This site on a multi-sensor hybrid histidine kinase from an uncultured bacterium poses a problem of fit: a binder has to cover a greasy, mostly helical patch of leucine, methionine and tryptophan while accommodating the polar and charged groups around it.

The target sequence: MESFKWNRILVVDDIKQNRELLLNLFSWMWIESAEASNGAEAVTKATRYRFNVIIMDIEMPIKDWIKATRELRESGNDCIIVWFSGNVHPKLEEECKGSWMNHIFAKPQWLMAMLNYVKEQVQLQTQ

The starting nanobody: DVQLQASGGGSVQAGGSLRLSCVASQNDFSKMIMGWYRQVPGSQRERVALIFEDLTRYAGSVEGRFTISRDNAKNSIYLQMNNLKPEDSAVYYCRAFLNRLYWGQGTQVTVSS

Backbone model:
Amino acid sequence: MESFKWNRILVVDDIKQNRELLLNLFSWMWIESAEASNGAEAVTKATRYRFNVIIMDIEMPIKDWIKATRELRESGNDCIIVWFSGNVHPKLEEECKGSWMNHIFAKPQWLMAMLNYVKEQVQLQTQ
Amino acid sequence: DVQLQASGGGSVQAGGSLRLSCVASQNDFSKMIMGWYRQVPGSQRERVALIFEDLTRYAGSVEGRFTISRDNAKNSIYLQMNNLKPEDSAVYYCRAFLNRLYWGQGTQVTVSS
């Protein structure tokens, strides 16, 4: 496991206020981050730049996030992809399994659970 | 909502030490990300230290001199500041994140040469 590869997180959310919250939080944590407002922008940036973690808010339309995740995986991108949603239900869970993402978190308790997951995966304590 | 009370500021001679305390009023204290900022008048706030469970991080300018710690039984974090320098003089604020960012009132630290 490459514990120091991630010094870059891509925050993908179509709502500016949500993106700004996460960007400010990661800046506070000394974590370099970038943003995207949709799945197509996320794929473009993740193709051009290296990210260790991509965090996607998958509120409607979910098809864009599924497409983005598949495009990244089919291109050989092995970054950690985390989705989060306000309505996690069985059909969404089945789509997540088919899309090669790493984990999904339910709002509103999502953020701290997601941060603990990311910390465990990339060991934030060293960089 | 989280309420934060910072204390422990004061005046000290260069080379001296101070210990800042910040008490949080939240039930899930152990899961909060907490830390310290400082601000010199007319300047932007700068990050000083952060603690998240067993993870700690420091600004390069204070690493090796400052230590952040947490006492979950007292809902408190501390900043032990050793070998203080005049450039450490600032208002120190504690900050917390649980579901959004919170901050407390500042405490003044003044280091005289």
């Amino acid at each position: 496991m490459e514990s120091f590869k991630w010094n870059r997180i891509l925050v993908v959310d179509d709502i500016k206020q949500n993106r700004e919250l996460l960007l400010n939080l990661f800046s506070w944590m000394w974590i370099e981050s970038a943003e995207a407002s949709n799945g197509a922008e996320a794929v473009t940036k993740a193709t051009r730049y290296r990210f260790n973690v991509i965090i996607m808010d998958i509120e409607m339309p979910i098809k864009d996030w599924i497409k983005a995740t598949r495009e990244l995986r089919e291109s050989g991108n092995d970054c950690i992809i985390v989705w989060f949603s306000g309505n996690v239900h069985p059909k969404l869970e089945e789509e997540c399994k088919g899309s090669w993402m790493n984990h999904i978190f339910a709002k509103p308790q999502w953020l701290m659970a997601m941060l603990n997951y990311v910390k465990e995966q990339v060991q934030l304590q060293t960089q | 909502d989280v309420q934060l009370q910072a204390s422990g500021g004061g005046s000290v001679q260069a080379g001296g030490s101070l210990r800042l305390s910040c008490v949080a009023s939240q039930n899930d204290f152990s899961k909060m990300i907490m830390g310290w900022y400082r601000q010199v008048p007319g300047s932007q706030r700068e990050r000083v230290a952060l603690i998240f469970e067993d993870l700690t991080r420091y600004a390069g300018s204070v690493e090796g001199r400052f230590t952040i710690s947490r006492d979950n039984a007292k809902n408190s974090i501390y900043l032990q500041m050793n070998n203080l320098k005049p450039e450490d003089s600032a208002v120190y604020y504690c900050r917390a994140f649980l579901n959004r960012l919170y901050w407390g009132q500042g405490t003044q630290v003044t280091v005289s040469s």

All structures here were computed, and every outcome reflects a prediction about the interface rather than a measured affinity. Residues are numbered sequentially, not by an antibody scheme, and every mutation is in the binder.

## Step 1: Positions 33, 50, 57, 97

With methionine in place of Ile33, phenylalanine in place of Leu50, histidine in place of Arg57 and tyrosine in place of Phe97, the nanobody ranked lower. The original residues had covered target Trp28, Met29, Trp30 and their surroundings. The variant could not be placed reliably, leaving the cause open.

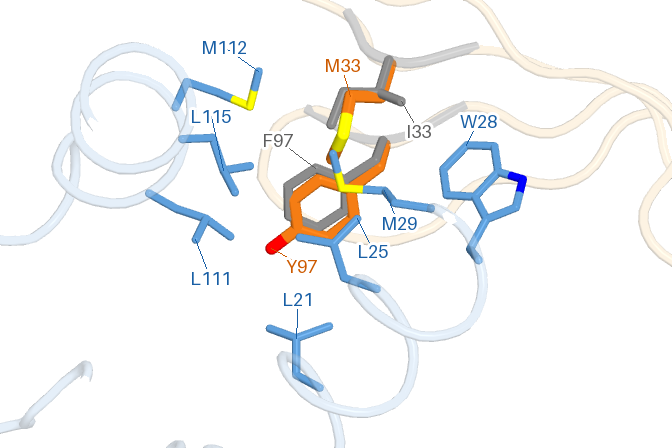
Tyrosine in place of Phe97 and methionine in place of Ile33, overlaid on the earlier pose, with old side chains gray, new ones orange and target residues, including Trp28 and Met112, blue. Each close-up shows one of several predicted models, with close polar atoms joined by dashes; the text counts only contacts that most of the models share.

## Step 2: Position 55

Glutamate in place of Leu55 was predicted to diminish binding. Leucine had rested against target Leu124 and Gln125, where a charge may be unwelcome, though no dependable pose emerged to show this.

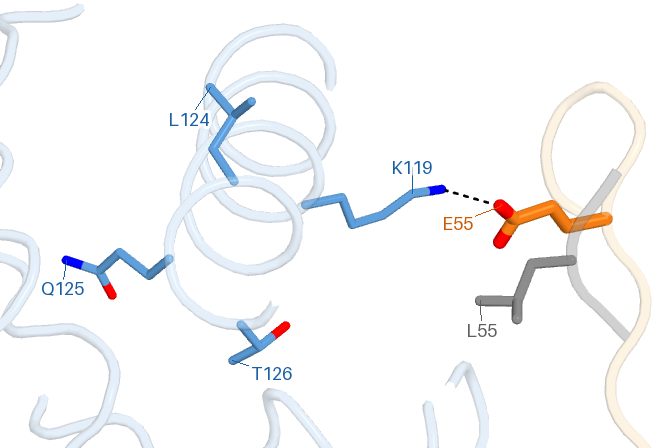
Glutamate in place of Leu55, with target Leu124 and Gln125.

## Step 3: Positions 33, 52, 56, 99

Valine in place of Ile33, tyrosine in place of Phe52, isoleucine in place of Thr56 and tyrosine in place of Asn99 together ranked higher, becoming the working design.

Tyr52, with its added hydroxyl, hydrogen-bonded to the target backbone at Met112 and Asn116. Tyr99 lay against target Leu111 and Met112, whereas asparagine had lacked a steady partner. Val33 kept target Trp28 and Met29 but lost Met112, and position 56 stayed out of regular contact. Elsewhere, binder Arg95 gained a hydrogen bond to target Asn24, while binder Glu53 lost its salt bridge to target Lys119. No single mutation could yet take credit.

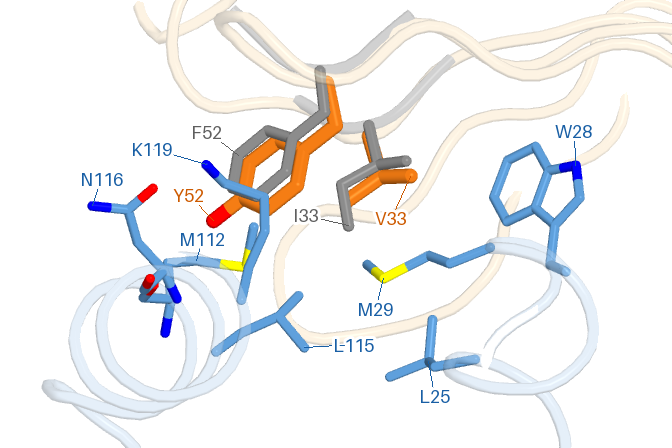
Tyrosine in place of Phe52 and valine in place of Ile33, with target Trp28, Met29, Met112 and Asn116.

## Step 4: Position 55

Alanine in place of Leu55 ranked far lower. Leucine by now leaned on target Met29 and Lys119, probably beyond a methyl group's reach. The variant's pose was uncertain.

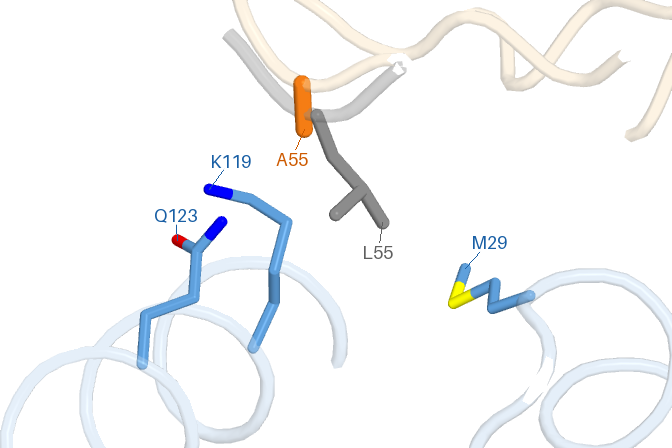
Alanine in place of Leu55, overlaid on the earlier pose with target Met29 and Lys119.

## Step 5: Positions 57, 58, 95, 99

Lysine in place of Arg57, histidine in place of Tyr58, tryptophan in place of Arg95 and phenylalanine in place of Tyr99 were disfavored by the calculation. Positions 57 and 58 met target Trp30 much as before. Trp95 kept target Trp28 but lost the hydrogen bond to Asn24, and Phe99 kept target Leu111 but lost Met112. Either loss could have contributed.

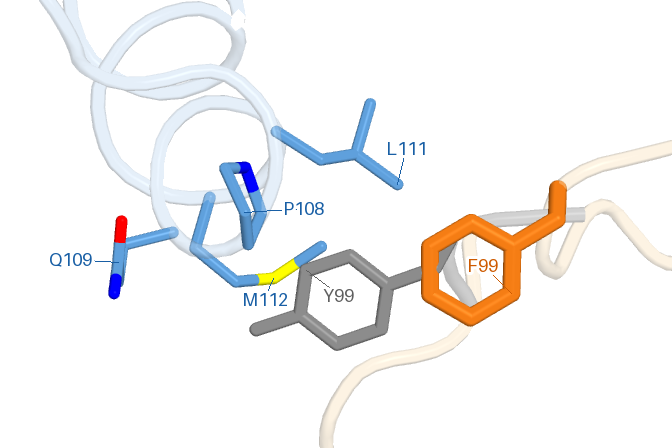
Phenylalanine in place of Tyr99, with target Leu111 and Met112.

## Step 6: Position 99

With asparagine back in place of Tyr99, the design was predicted to bind more weakly. Packing against target Leu111 and Met112 gave way to a glancing contact with Leu21. This isolated one mutation from step 3, suggesting that the tyrosine supplied useful hydrophobic coverage.

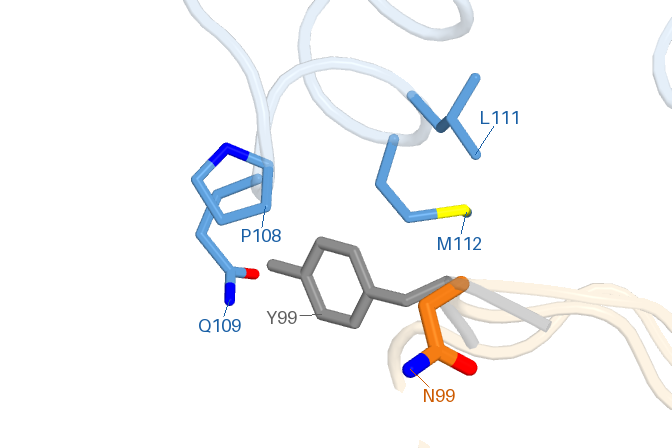
Asparagine in place of Tyr99, with target Gln109, Leu111 and Met112.

## Step 7: Positions 50, 55, 97, 101

Arginine in place of Leu50, phenylalanine in place of Leu55, glutamine in place of Phe97 and threonine in place of Leu101 ranked far lower, without a trustworthy pose. Three mutations put polar groups where hydrophobic ones had covered target residues including Leu21, Trp28 and Met29. Burying such groups without partners is usually costly.

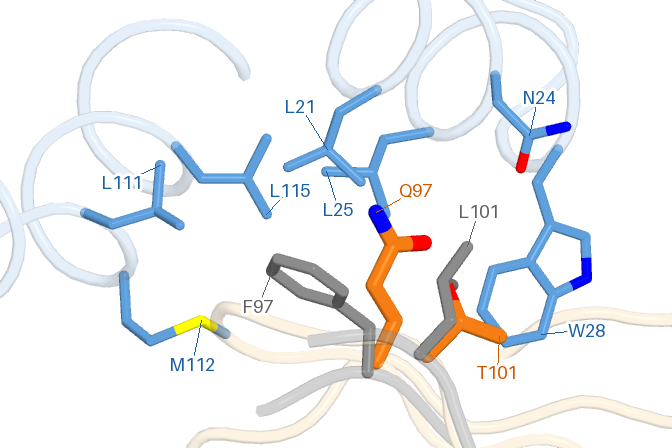
Glutamine in place of Phe97 and threonine in place of Leu101, overlaid on the earlier pose with target Leu21, Leu25 and Trp28.

## Step 8: Position 96

Glutamate in place of Ala96 was expected to make a much weaker binder. Alanine had only grazed target Trp28 and the new pose was unreliable, so contacts do not explain the drop.

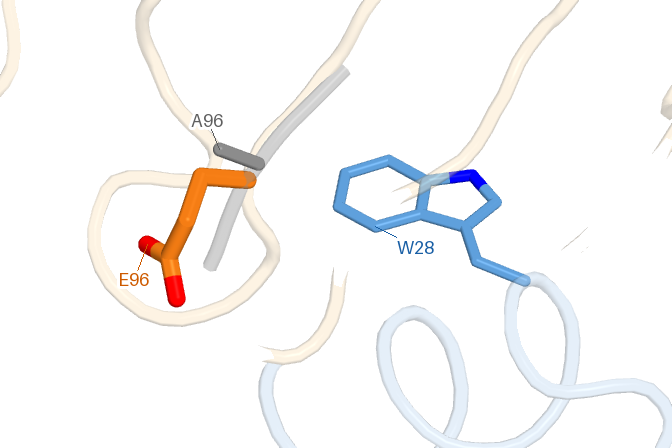
Glutamate in place of Ala96, with target Trp28.

## Step 9: Positions 31, 55, 58, 97

Leucine in place of Lys31, valine in place of Leu55, arginine in place of Tyr58 and proline in place of Phe97 were strongly disfavored, yielding no convincing complex. Lys31 and Tyr58 had been peripheral, but Leu55 had met target Met29 and Lys119, and Phe97 had nestled among the target's leucines. Losing that packing, or bending CDR3 with proline, might be responsible.

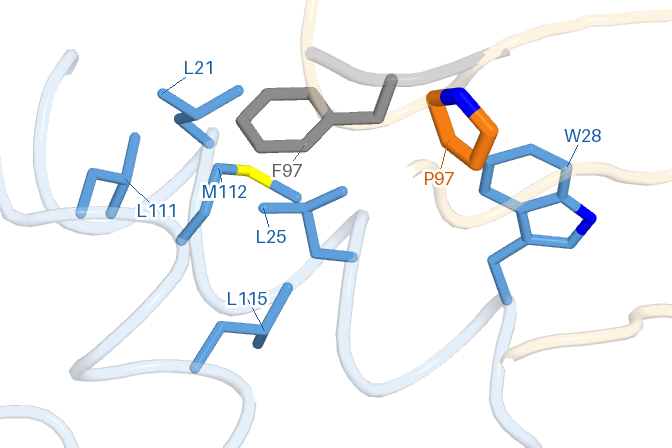
Proline in place of Phe97, overlaid on the earlier pose with target Leu25, Leu111 and Leu115.

## Step 10: Position 57

Tyrosine in place of Arg57 was predicted to diminish binding sharply, and the pose became uncertain. Arginine had lain against target Trp30, perhaps enjoying a cation–π attraction that a neutral ring cannot reproduce.

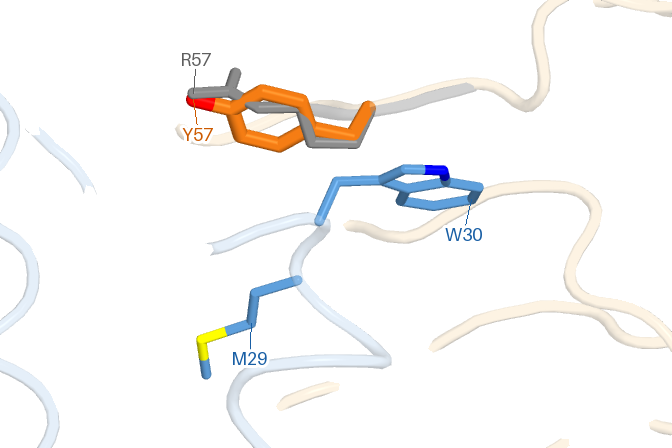
Tyrosine in place of Arg57, overlaid on the earlier pose with target Met29 and Trp30.

## Step 11: Positions 33, 50, 52, 95

Glycine in place of Val33, threonine in place of Leu50, phenylalanine in place of Tyr52 and alanine in place of Arg95 ranked far lower, with no settled placement. The combination shrank three side chains around target Trp28 and removed hydrogen-bonding groups at 52 and 95, plausibly weakening both kinds of contact.

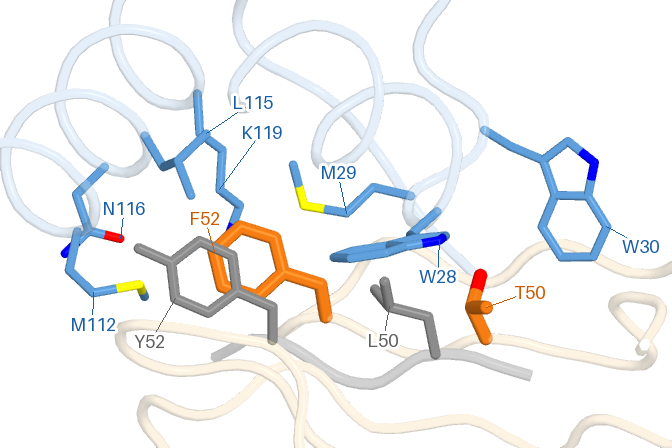
Phenylalanine in place of Tyr52 and threonine in place of Leu50, with target Trp28, Met29 and Asn116.

## Step 12: Position 101

With phenylalanine in place of Leu101, the nanobody was predicted to bind more tightly. The ring kept leucine's contacts with target Leu21 and Trp28 and added Asn24 and Leu25, apparently filling spare room along that helix. It joined the working design.

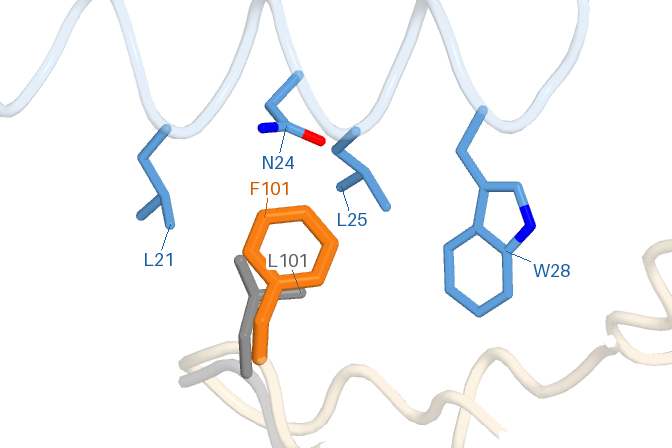
Phenylalanine in place of Leu101, with target Leu21, Asn24, Leu25 and Trp28.

## Step 13: Positions 33, 50, 95, 97

Threonine in place of Val33, isoleucine in place of Leu50, serine in place of Arg95 and glycine in place of Phe97 were heavily disfavored. The first three positions had bordered target Trp28, while Phe97 had spanned target Leu21, Leu25, Leu111 and Met112. No reliable pose remained, perhaps because so much central packing was removed.

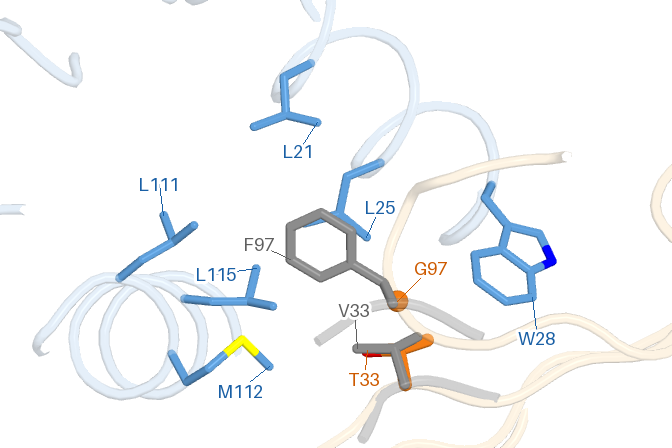
Glycine in place of Phe97 and threonine in place of Val33, overlaid on the earlier pose with target Leu25, Trp28 and Leu111.

## Step 14: Position 52

Leucine in place of Tyr52 was expected to give a weaker binder. Tyrosine had reached target Met29, Leu115, Asn116 and Lys119, although its hydrogen bonds no longer appeared after step 12. Leucine touched only target Met112, which binder residues 97 to 99 stopped contacting.

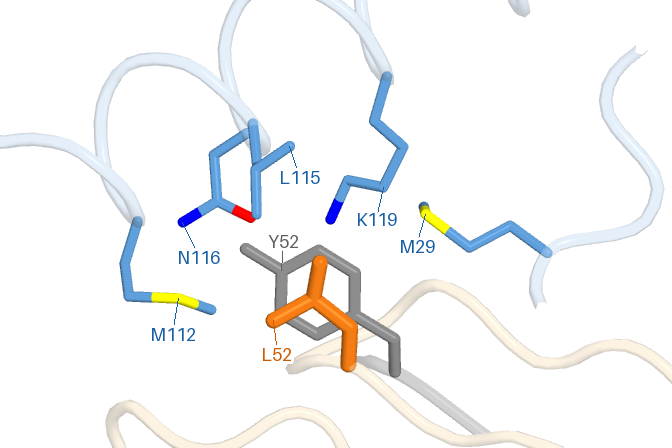
Leucine in place of Tyr52, with target Met29, Met112 and Lys119.

## Step 15: Position 52

Isoleucine in place of Tyr52 ranked far lower. It met target Met29 and Met112 but missed Leu115, Asn116 and Lys119. Like leucine, it seemed to lack the ring's reach, though the contacts do not explain its steeper fall.

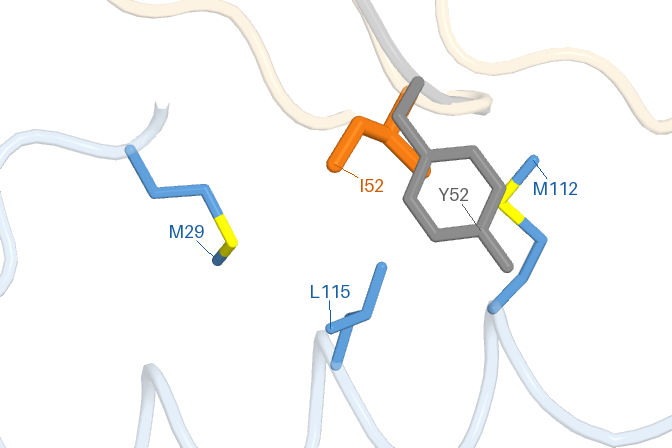
Isoleucine in place of Tyr52, with the old binder overlaid on the new pose beside target Met29, Met112 and Leu115.

## Step 16: Position 52

Lysine in place of Tyr52 was predicted to diminish binding greatly, leaving the pose in doubt. Besides removing the ring, it may have brought a positive charge too near target Lys119.

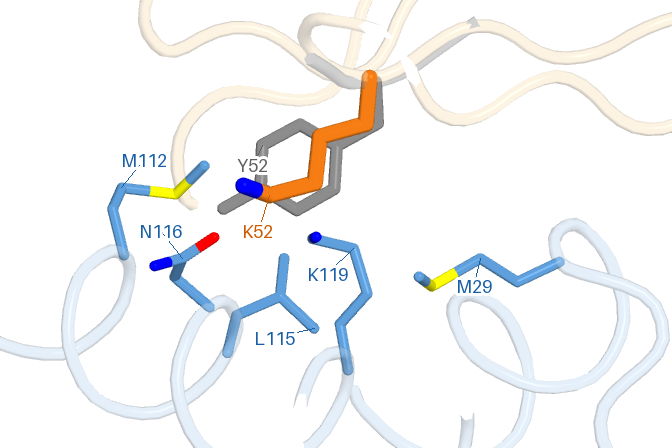
Lysine in place of Tyr52, overlaid on the earlier pose with target Leu115 and Lys119.

## Step 17: Position 97

Isoleucine in place of Phe97 was strongly disfavored. It retained target Leu25 and Leu111 but lost Leu21 and Met112, and binder Tyr99 also lost its packing. A hydrogen bond to target Asn116 and a salt bridge to target Lys119 formed elsewhere, apparently without compensating.

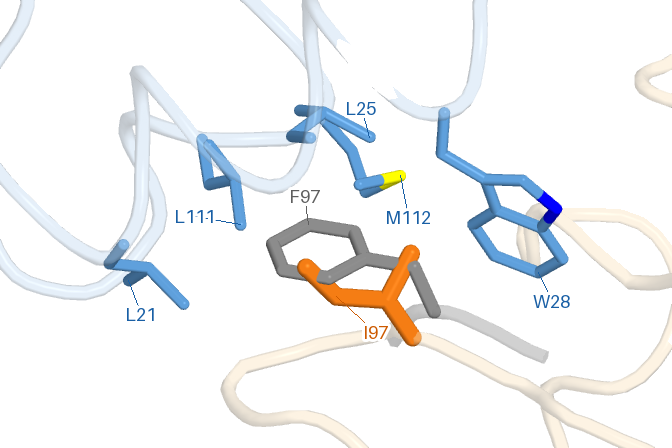
Isoleucine in place of Phe97, with target Leu21, Leu25, Leu111 and Met112.

## Step 18: Positions 33, 52, 56, 101

Isoleucine in place of Val33, tryptophan in place of Tyr52, threonine in place of Ile56 and valine in place of Phe101 ranked far lower. Trp52 preserved tyrosine's contacts and hydrogen-bonded to target Asn116, Ile33 traded target Leu25 for Met112, and position 56 remained uninvolved. Val101 lost all of phenylalanine's steady contacts, making it a plausible but unproven cause.

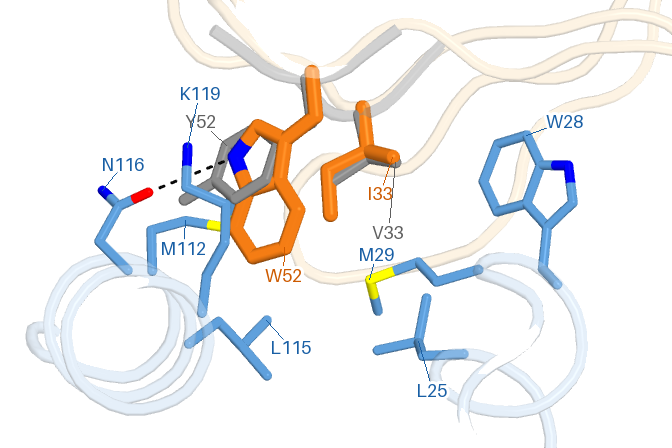
Tryptophan in place of Tyr52 and isoleucine in place of Val33, with target Trp28, Met112 and Asn116.

## Step 19: Position 98

Tryptophan in place of Leu98 was predicted to boost binding and was kept. Both side chains touched target Met112, but binder Val33, Ala59 and Phe97 now gained target Met29, Trp30 and Leu115, respectively. The broad indole may have covered the methionine better or subtly reseated the nanobody.

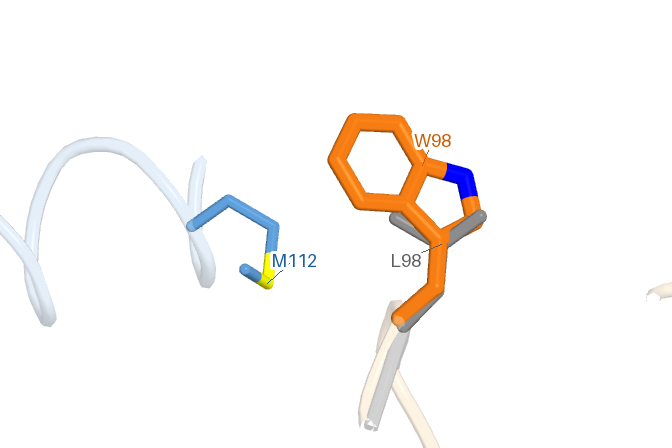
Tryptophan in place of Leu98, with target Met112.

## What this target wants

The best design combined steps 3, 12 and 19. It ranked far higher than the start, with moderate confidence in its predicted interface.

Its sequence: DVQLQASGGGSVQAGGSLRLSCVASQNDFSKMVMGWYRQVPGSQRERVALIYEDLIRYAGSVEGRFTISRDNAKNSIYLQMNNLKPEDSAVYYCRAFWYRFYWGQGTQVTVSS

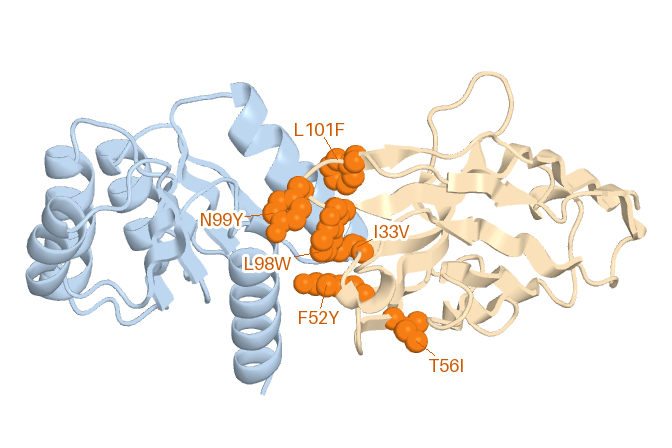
The final complex, with the target pale blue, the binder pale orange and side chains that differ from the start as orange spheres.

The predictions favor broad aromatic coverage. In the binder's CDR3, Phe97 sat among the target's leucines, Trp98 and Tyr99 covered target Met112, and Phe101 lay along the helix bearing target Trp28. In CDR2, Tyr52 outranked leucine, isoleucine and lysine.

Around those rings, they favor keeping hydrophobic Val33, Leu50 and Leu55 near target Met29, and Arg57 against target Trp30. Framework Tyr37 and Arg47 also flanked target Trp28, binder Arg95 hydrogen-bonded to target Asn24, and binder Asp54 paired with target Lys119, though these four, like positions 33 and 50, were never tested singly.

The calculations argue against smaller nonaromatic residues at binder positions 52, 97 and 99, trimming Leu55, tyrosine at 57, and new charges at 52, 55 or 96.